# Side-chain edits in a minibinder against a GHMP kinase family protein

A site built from β-strands and their neighbouring loops poses a mixed chemical problem: a binder must cover exposed aliphatic and aromatic side chains while accommodating the polar and charged groups among them. Here the target was a GHMP kinase N-terminal domain-containing protein from Bacillales, and the binder was a helical miniprotein of 81 residues.

Target sequence, possibly one domain of the protein: MRLKVGKGEAHGTFGELLQGVLPSGQDFLVTFPVDRYSTCQFVYSAQDEDLCVHPSWKRKSLYFGQRILDYYHLPIKGTLYLESQLQQGKGLASSTADMMATVKAIESCYDINVPTEVIEEILRDIEPSDGIMYPGIVSYYHKEVKLREWIGECPPLTVIALDEGGEVNTVDFNCKPKPFTDEEKQEYGMLLEKITAAIRAQDAEAIGEVATRSAELNQKLHPKKMFAEVKRICRSIEGTGIVTAHSGTFIGILLSENDSAYSEKVKEGLSLLKQLGCPTEIFHSMSTIERKKVLV

Starting binder: MSSAELAEILYEELYGFNLSLKRFLERNKDAYGKNEELRRIMNAFFSLITRFINNIDDREELEEIREELEEVREDFERFIQ

Predicted starting complex, target first:
Amino acid sequence: MRLKVGKGEAHGTFGELLQGVLPSGQDFLVTFPVDRYSTCQFVYSAQDEDLCVHPSWKRKSLYFGQRILDYYHLPIKGTLYLESQLQQGKGLASSTADMMATVKAIESCYDINVPTEVIEEILRDIEPSDGIMYPGIVSYYHKEVKLREWIGECPPLTVIALDEGGEVNTVDFNCKPKPFTDEEKQEYGMLLEKITAAIRAQDAEAIGEVATRSAELNQKLHPKKMFAEVKRICRSIEGTGIVTAHSGTFIGILLSENDSAYSEKVKEGLSLLKQLGCPTEIFHSMSTIERKKVLV
Amino acid sequence: MSSAELAEILYEELYGFNLSLKRFLERNKDAYGKNEELRRIMNAFFSLITRFINNIDDREELEEIREELEEVREDFERFIQ
């Protein structure tokens, strides 16, 4: 066998449904998986001298691939070809999604199964990470790269979003002191309990209430310029809530896909957001049904 | 020639083109963000990689991919002039 090949893909996130600091002092988030993907194609030849990545600037994925191959005593050779629907520095989990696509491509190539614990061990050496390696929605200690709790499946939600522009370095953001009071940390604990119950009940309204409060609290740490305008638009269309990329540049309005007025709200809300003069996009929550289709 | 032999040849050609892209991108770090044509070329190349992997035993498809790689390479050569 002269050539070996593998393919993997991983979804990103639209920011987080909730992110803050617990009374324990631990930083945490609740994931929000969306139907935007990073894809990795891995091609290995015994004639290769080393492992390369395309595009060449995806250095974290190169390092991650080297560490996975080394862990399994596999040849550190071949090329990782990456393509992403997730822009860097926007709060979409682009880097973690690239690395998850990479490990899946290596698994496919060598017919191995890399345990999540090994993935997390290697990621801790690279960056704080979102919990996208877990199915559905989790609460996650992103600075520790550690699962807090598997919560449940994401309900069918749409985000009509705007991008304020620029880029946010996630490492620099996570190094800053968090200016939250003890009362606010207690509130984060209550919000986490509330959203956990809401997700398990598929209660989009309660999810939206928690996401909105999280975005409000985050204004003191990483203010969105358009927050007040997006909040006003959300109210005017009776949107489910506001969701933010807590360490990124996107902010959006949640809409339940089960809403009888869904199509009208998407159209009107998107039109109003476009009037604010920032680029706009639509994201959809990642469901178990969509994941089954992708796996075929 | 066999599909296996063609696949090895095409792999080397795809690898060589990737090296050309890598060299250009390292010397021109702003080019990806500024140039829609470069992004189109890179997307076309990624599509060829995907097709190669999915059709590694299909001689006719490998021949078609090889022809399309030549077109992508010509587009890139025009772009960098």
């Amino acid at each position: 066998m002269r050539l070996k090949v593998g393919k993997g893909e991983a979804h990103g996130t639209f920011g987080e449904l909730l992110q803050g600091v617990l009374p324990s002092g631990q930083d945490f988030l609740v994931t929000f998986p969306v139907d935007r993907y990073s894809t990795c194609q891995f091609v290995y030849s015994a004639q290769d001298e080393d492992l390369c990545v395309h595009p060449s600037w995806k250095r974290k994925s190169l390092y991650f691939g080297q560490r996975i191959l080394d862990y399994y005593h596999l040849p550190i050779k071949g090329t990782l070809y990456l393509e992403s629907q997730l822009q860097q520095g926007k709060g979409l989990a682009s880097s973690t999604a690239d690395m998850m696509a990479t490990v899946k491509a290596i698994e496919s190539c060598y017919d191995i199964n890399v345990p999540t614990e090994v993935i997390e061990e290697i990621l801790r050496d690279i960056e704080p990470s979102d919990g996208i390696m877990y199915p559905g929605i989790v609460s996650y200690y992103h600075k520790e790269v550690k699962l807090r709790e598997w919560i449940g499946e994401c309900p069918p939600l749409t985000v009509i979003a705007l991008d304020e522009g620029g880029e946010v370095n996630t490492v620099d953001f996570n190094c800053k002191p968090k200016p939250f009071t003890d009362e606010e940390k207690q509130e984060y604990g209550m919000l986490l309990e509330k959203i956990t119950a809401a997700i398990r009940a598929q209660d989009a309204e309660a999810i939206g209430e928690v996401a909105t409060r999280s975005a409000e609290l985050n204004q003191k740490l990483h203010p969105k310029k358009m927050f007040a305008e997006v909040k006003r638009i959300c109210r005017s269309i009776e949107g489910t809530g506001i969701v933010t990329a807590h360490s990124g540049t996107f902010i959006g309005i949640l809409l339940s896909e089960n809403d009888s007025a869904y199509s009208e709200k998407v159209k009107e809300g998107l039109s109003l957001l476009k009037q604010l003069g920032c680029p706009t996009e639509i994201f959809h929550s990642m469901s178990t049904i969509e994941r089954k289709k992708v796996l075929v | 020639m066999s599909s296996a032999e063609l696949a090895e040849i095409l792999y080397e050609e795809l690898y060589g083109f990737n090296l050309s892209l890598k060299r250009f991108l390292e010397r021109n770090k702003d080019a990806y963000g500024k140039n829609e044509e470069l992004r189109r070329i890179m997307n076309a190349f990624f599509s060829l990689i995907t097709r190669f992997i999915n059709n590694i035993d299909d001689r006719e498809e490998l021949e078609e991919i090889r022809e399309e790689l030549e077109e992508v390479r010509e587009d890139f050569e025009r772009f960098i002039q």

All structures and outcomes were computed, with each verdict resting on a modelled interface and none on an experiment. Every trial was made on, and compared with, the best design so far, called the reference.

## Trial 1: Y32→V

Binder Y32, in helix 2, lay against the target's loop residue W57. Replacing it with valine was predicted to impair binding. V32 still reached W57, but a small branched side chain probably covered the indole less well than an aromatic ring had.

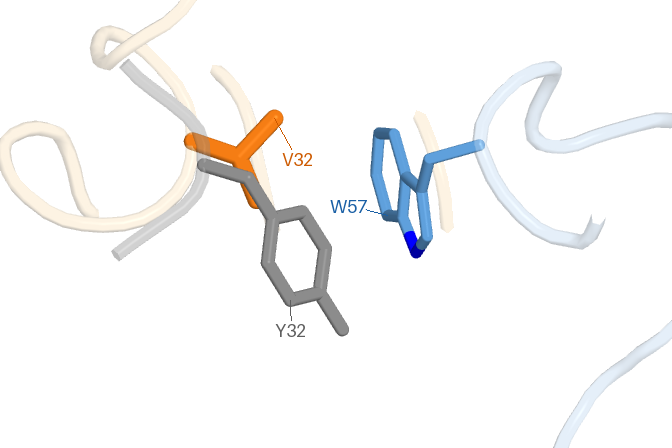
Y32→V beside target W57, with the old side chain in gray, the new one in orange and target residues in blue. Each close-up shows one of several predicted models, with close polar atoms joined by dashes; only those that persist from model to model count as bonds in the text.

## Trial 2: I49→W

In helix 3, binder I49 rested on the target's strand residues Q41 and Y81. With tryptophan here, the design ranked far worse. W49 met target H54, T79 and Y81 in a shifted pose. Binder E8 and Y11 gained contacts, but L25 lost target W57, M42 lost P55 and N18 lost Y81. The indole was probably too bulky for the original fit.

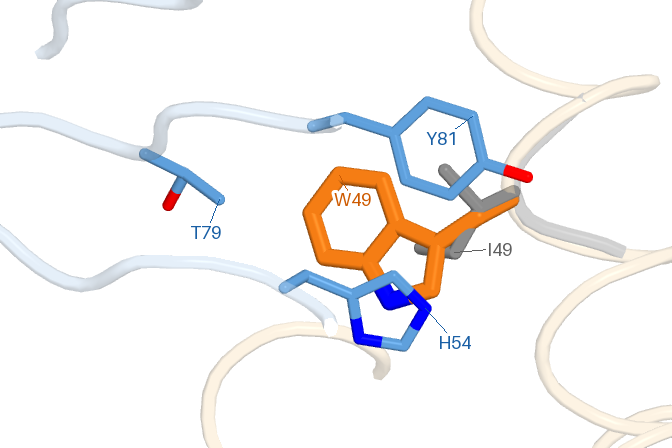
I49→W with target H54, T79 and Y81, the old binder superimposed on the new pose.

## Trial 3: N18→D, L25→K, Y32→H and F46→A

Binder N18 in helix 1 hydrogen-bonded to target H54 and touched Y81, while L25 and Y32 both contacted target W57. F46 in helix 3 spanned target T39, Q41, Y81, L82 and E83. Together, the four edits were predicted to impair binding severely, and the binder could not be placed reliably. Removing the broad F46 ring was a plausible cause, but no edit was tested alone.

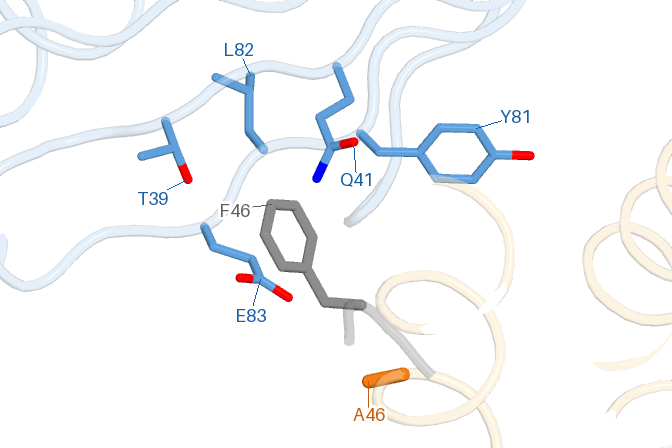
The F46→A edit with target T39, Q41, Y81, L82 and E83.

## Trial 4: L25→V

Binder L25, in helix 1, leaned on target W57. The valine variant ranked about level with the reference and was not kept. V25 retained the contact, suggesting that leucine's extra length contributed little.

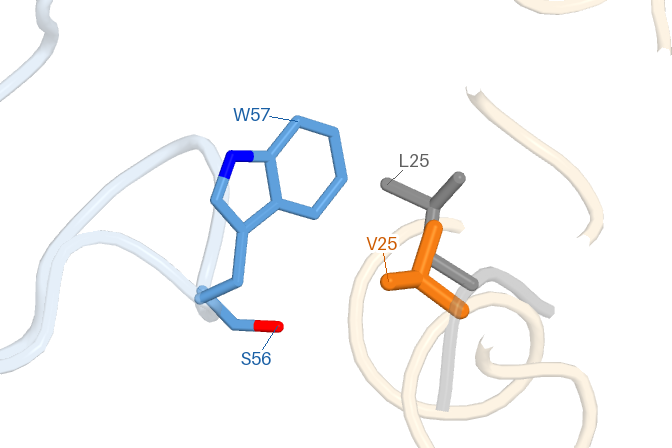
L25→V near target S56 and W57.

## Trial 5: E12→Y, N18→E, L25→V and M42→L

Binder E12 in helix 1 only grazed target Q47. N18 engaged target H54 and Y81, L25 touched W57, and M42 in helix 3 lay across P55 and W57. This combination ranked far worse and gave no dependable model of the complex. Because L25→V had been neutral alone, suspicion fell on the other edits, whose effects could not be separated.

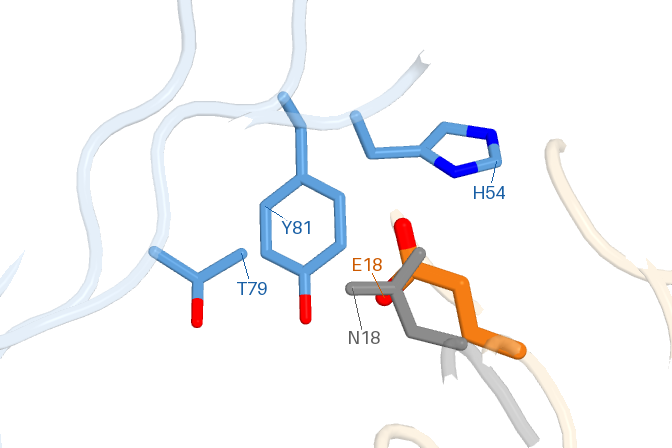
The N18→E edit with target H54, T79 and Y81.

## Trial 6: Y32→I

Isoleucine replaced the binder tyrosine that lay against target W57. The design ranked worse. I32 kept that contact, but binder M42 lost its own with W57. As with valine, a branched aliphatic group seemed a poor substitute for the ring.

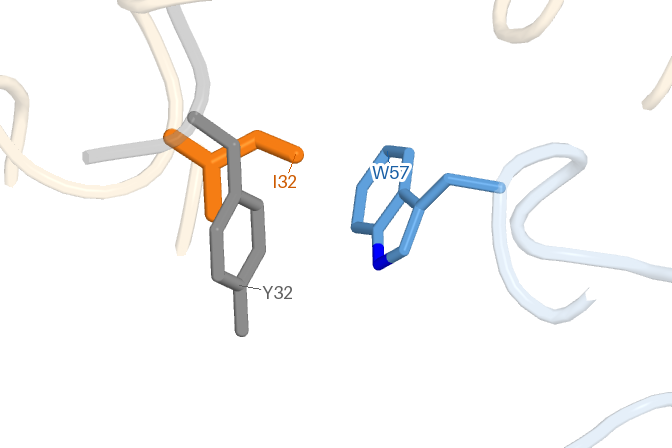
Y32→I beside target W57.

## Trial 7: E12→Q

Binder E12, at the fringe of target Q47, was exchanged for its neutral amide. The edit was predicted to improve binding greatly, and this design became the reference.

Q12 hydrogen-bonded to target Q47. Binder E8 gained a hydrogen bond to the backbone of target R2 and a contact with L3, and Y11 settled against D48, although N18 lost target Y81 and F46 lost T39. Removing a negative charge near target D48 may have relieved repulsion, while the amide supplied a hydrogen-bond donor.

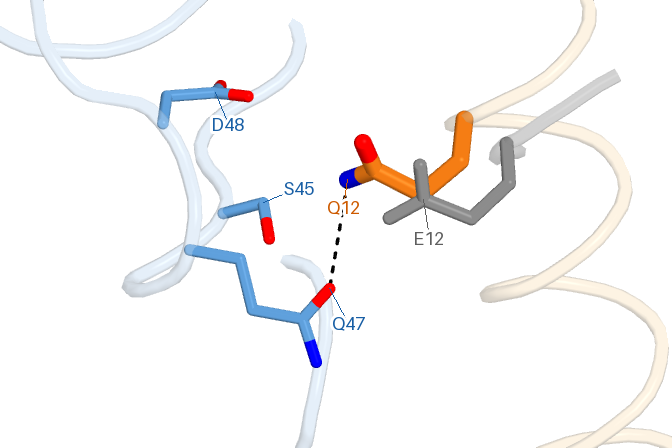
E12→Q with target S45, Q47 and D48.

## Trial 8: M42→I

Binder M42 covered the target's loop residues P55 and W57. Isoleucine at this position ranked far worse. I42 lost both contacts and merely brushed target H54, probably because its shorter, β-branched side chain lacked methionine's reach and flexibility.

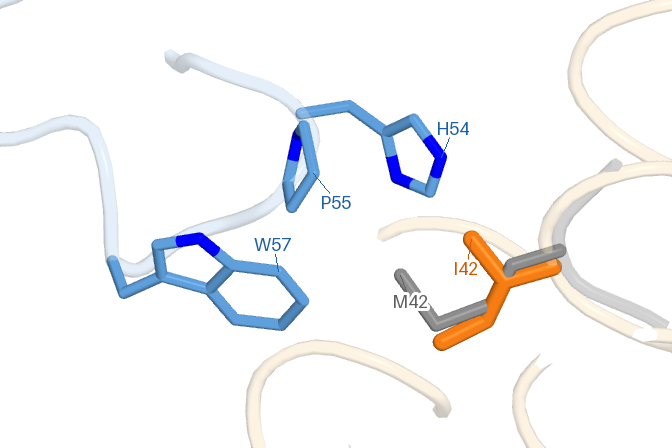
M42→I with target H54, P55 and W57.

## Trial 9: M42→Q

The same binder methionine, lying on target P55 and W57, was changed to glutamine. A large loss of binding was predicted, and the binder's placement became uncertain. Glutamine is unbranched and nearly as long, but its polar amide presumably suited these rings poorly. Taken with isoleucine, this suggested a need for both reach and nonpolar character.

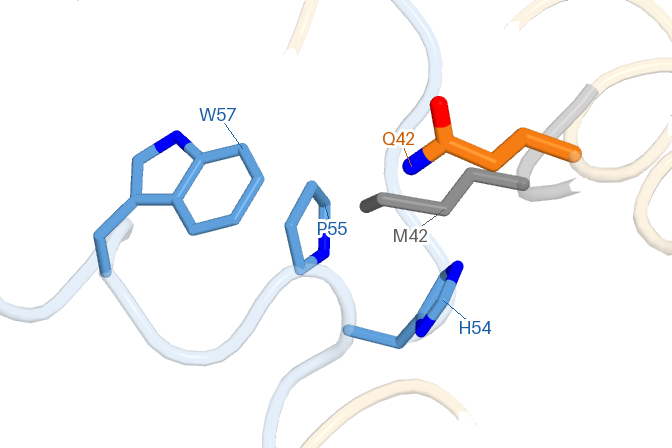
M42→Q with target H54, P55 and W57.

## Trial 10: Y15→R

Binder Y15, in helix 1, made only marginal contact with target D48, C52, T79 and Y81. The arginine variant ranked better and became the reference, carrying Q12 forward.

R15 formed salt bridges with target D48 and D50, hydrogen-bonded to T79 and to the backbones of D50 and G78, and lay against C52. A long cationic side chain with several donors appeared well matched to this acidic loop. Binder E8 traded its backbone bond to target R2 and its L3 contact for S45 and Q47, and Y11 reached T79. Q12 lost its bond to Q47.

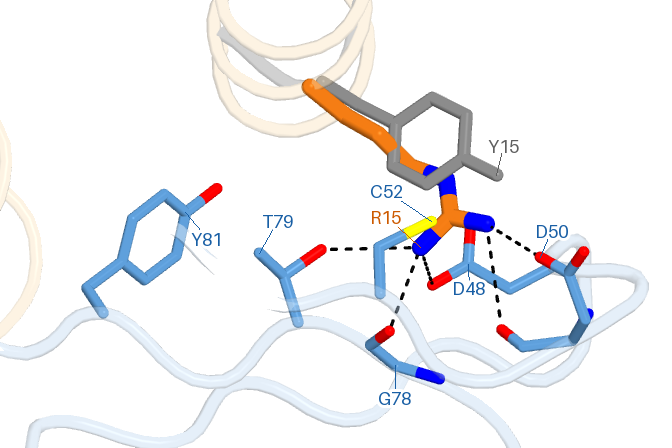
Y15→R with target D48, D50, C52, G78, T79 and Y81.

## Trial 11: I53→E

In the reference, binder I53 of helix 3 sat on the target's strand residues V5, K7, Q41 and V43. Glutamate left predicted binding essentially unchanged and was not kept. The pose differed, however, with E53 against target K4. The tie therefore did not show that the original, largely nonpolar patch accepted a charge.

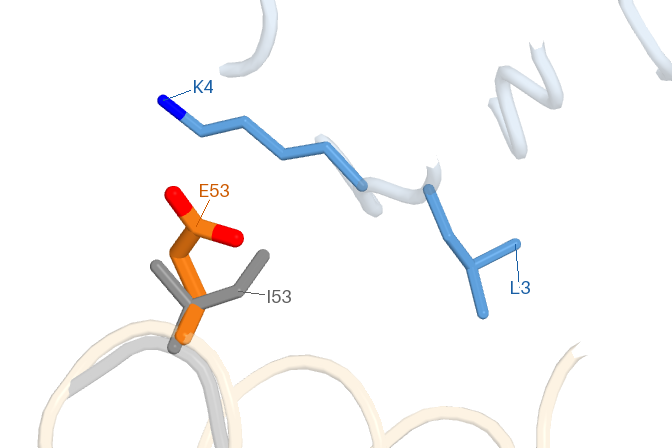
I53→E with target L3 and K4, the old binder superimposed on the new pose.

## Trial 12: L25→H

Histidine replaced binder L25 beside target W57. The design ranked no better or worse, so the reference stood. H25 still touched W57, and binder N18 gained a hydrogen bond to the backbone of target V53. Like valine, histidine pointed to a tolerant position.

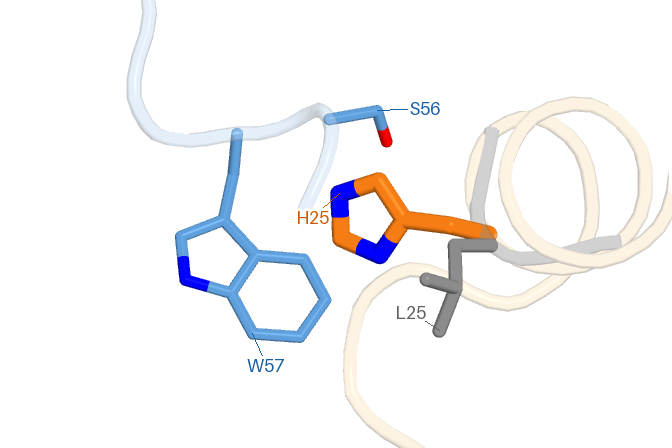
L25→H near target S56 and W57.

## Trial 13: L25→H, N43→K, I53→V and R73→K

Binder L25 touched target W57, N43 in helix 3 skimmed E83, and I53 contacted V5, K7, Q41 and V43. R73 in helix 4 had no consistent target partner. The set was predicted to improve binding, and all four edits entered the reference.

H25 kept W57, K43 remained marginal to E83, and K73 made no stable contact. Binder V53 retained only target V5 and Q41. Meanwhile, binder F52 gained target V43, F46 regained T39, and Y11 hydrogen-bonded to the V43 backbone, while Q12 lost a bond to D48. The smaller valine may have let the helices settle closer, but no single edit could be credited.

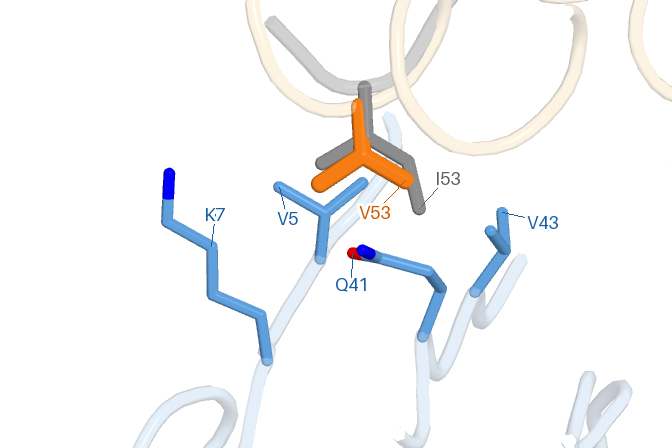
The I53→V edit with target V5, K7, Q41 and V43.

## Trial 14: A7→Y

Binder A7, in helix 1, had only slight contact with target L3. With tyrosine, the design ranked worse and was discarded. Y7 just reached target R2 in a different pose, and its contacts did not explain the decline.

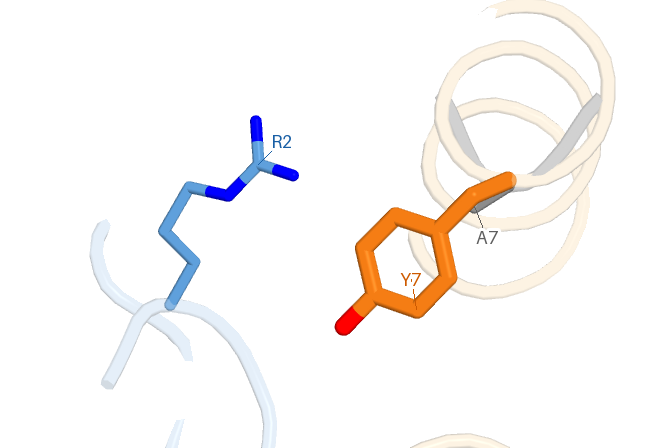
A7→Y with target R2, the old binder superimposed on the new pose.

## The final design and what the target favored

The best design came from trial 13 and carried E12→Q, Y15→R, L25→H, N43→K, I53→V and R73→K. It ranked far better than the start, with a confidently modelled interface.

Final binder: MSSAELAEILYQELRGFNLSLKRFHERNKDAYGKNEELRRIMKAFFSLITRFVNNIDDREELEEIREELEEVKEDFERFIQ

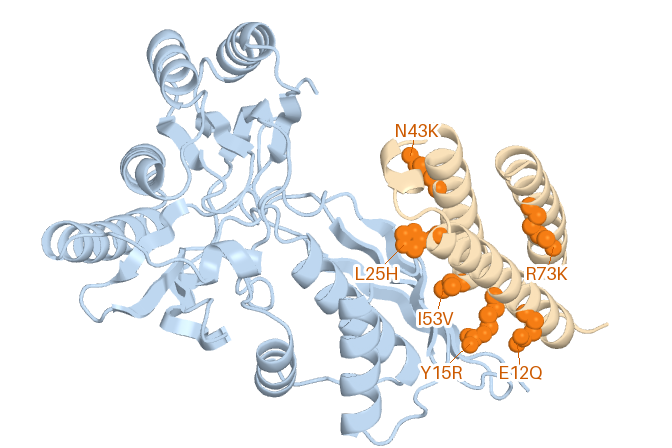
The whole final complex, with the target in pale blue, the binder in pale orange and side chains differing from the start as orange spheres.

At the target's acidic D48–D50 loop, the predictions favored arginine at binder position 15 and neutral glutamine over glutamate at 12. At target P55 and W57, they favored a long, flexible, nonpolar methionine at binder position 42 and tyrosine at 32, whereas position 25 accepted leucine, valine or histidine.

Binder F45, F46, I49, F52 and V53 formed the nonpolar face over the target's strands. Binder Y11 anchored the region around target V43 and D48, and N18 and T50 hydrogen-bonded to target H54 and Q41. Most of these roles were inferred from contacts without individual tests.

The predictions disfavored branched aliphatic replacements at binder position 32, isoleucine or glutamine at 42, and large aromatics at 7 and 49. Combinations that altered N18 together with F46 or M42 also ranked far worse, although the responsible edits remained unresolved.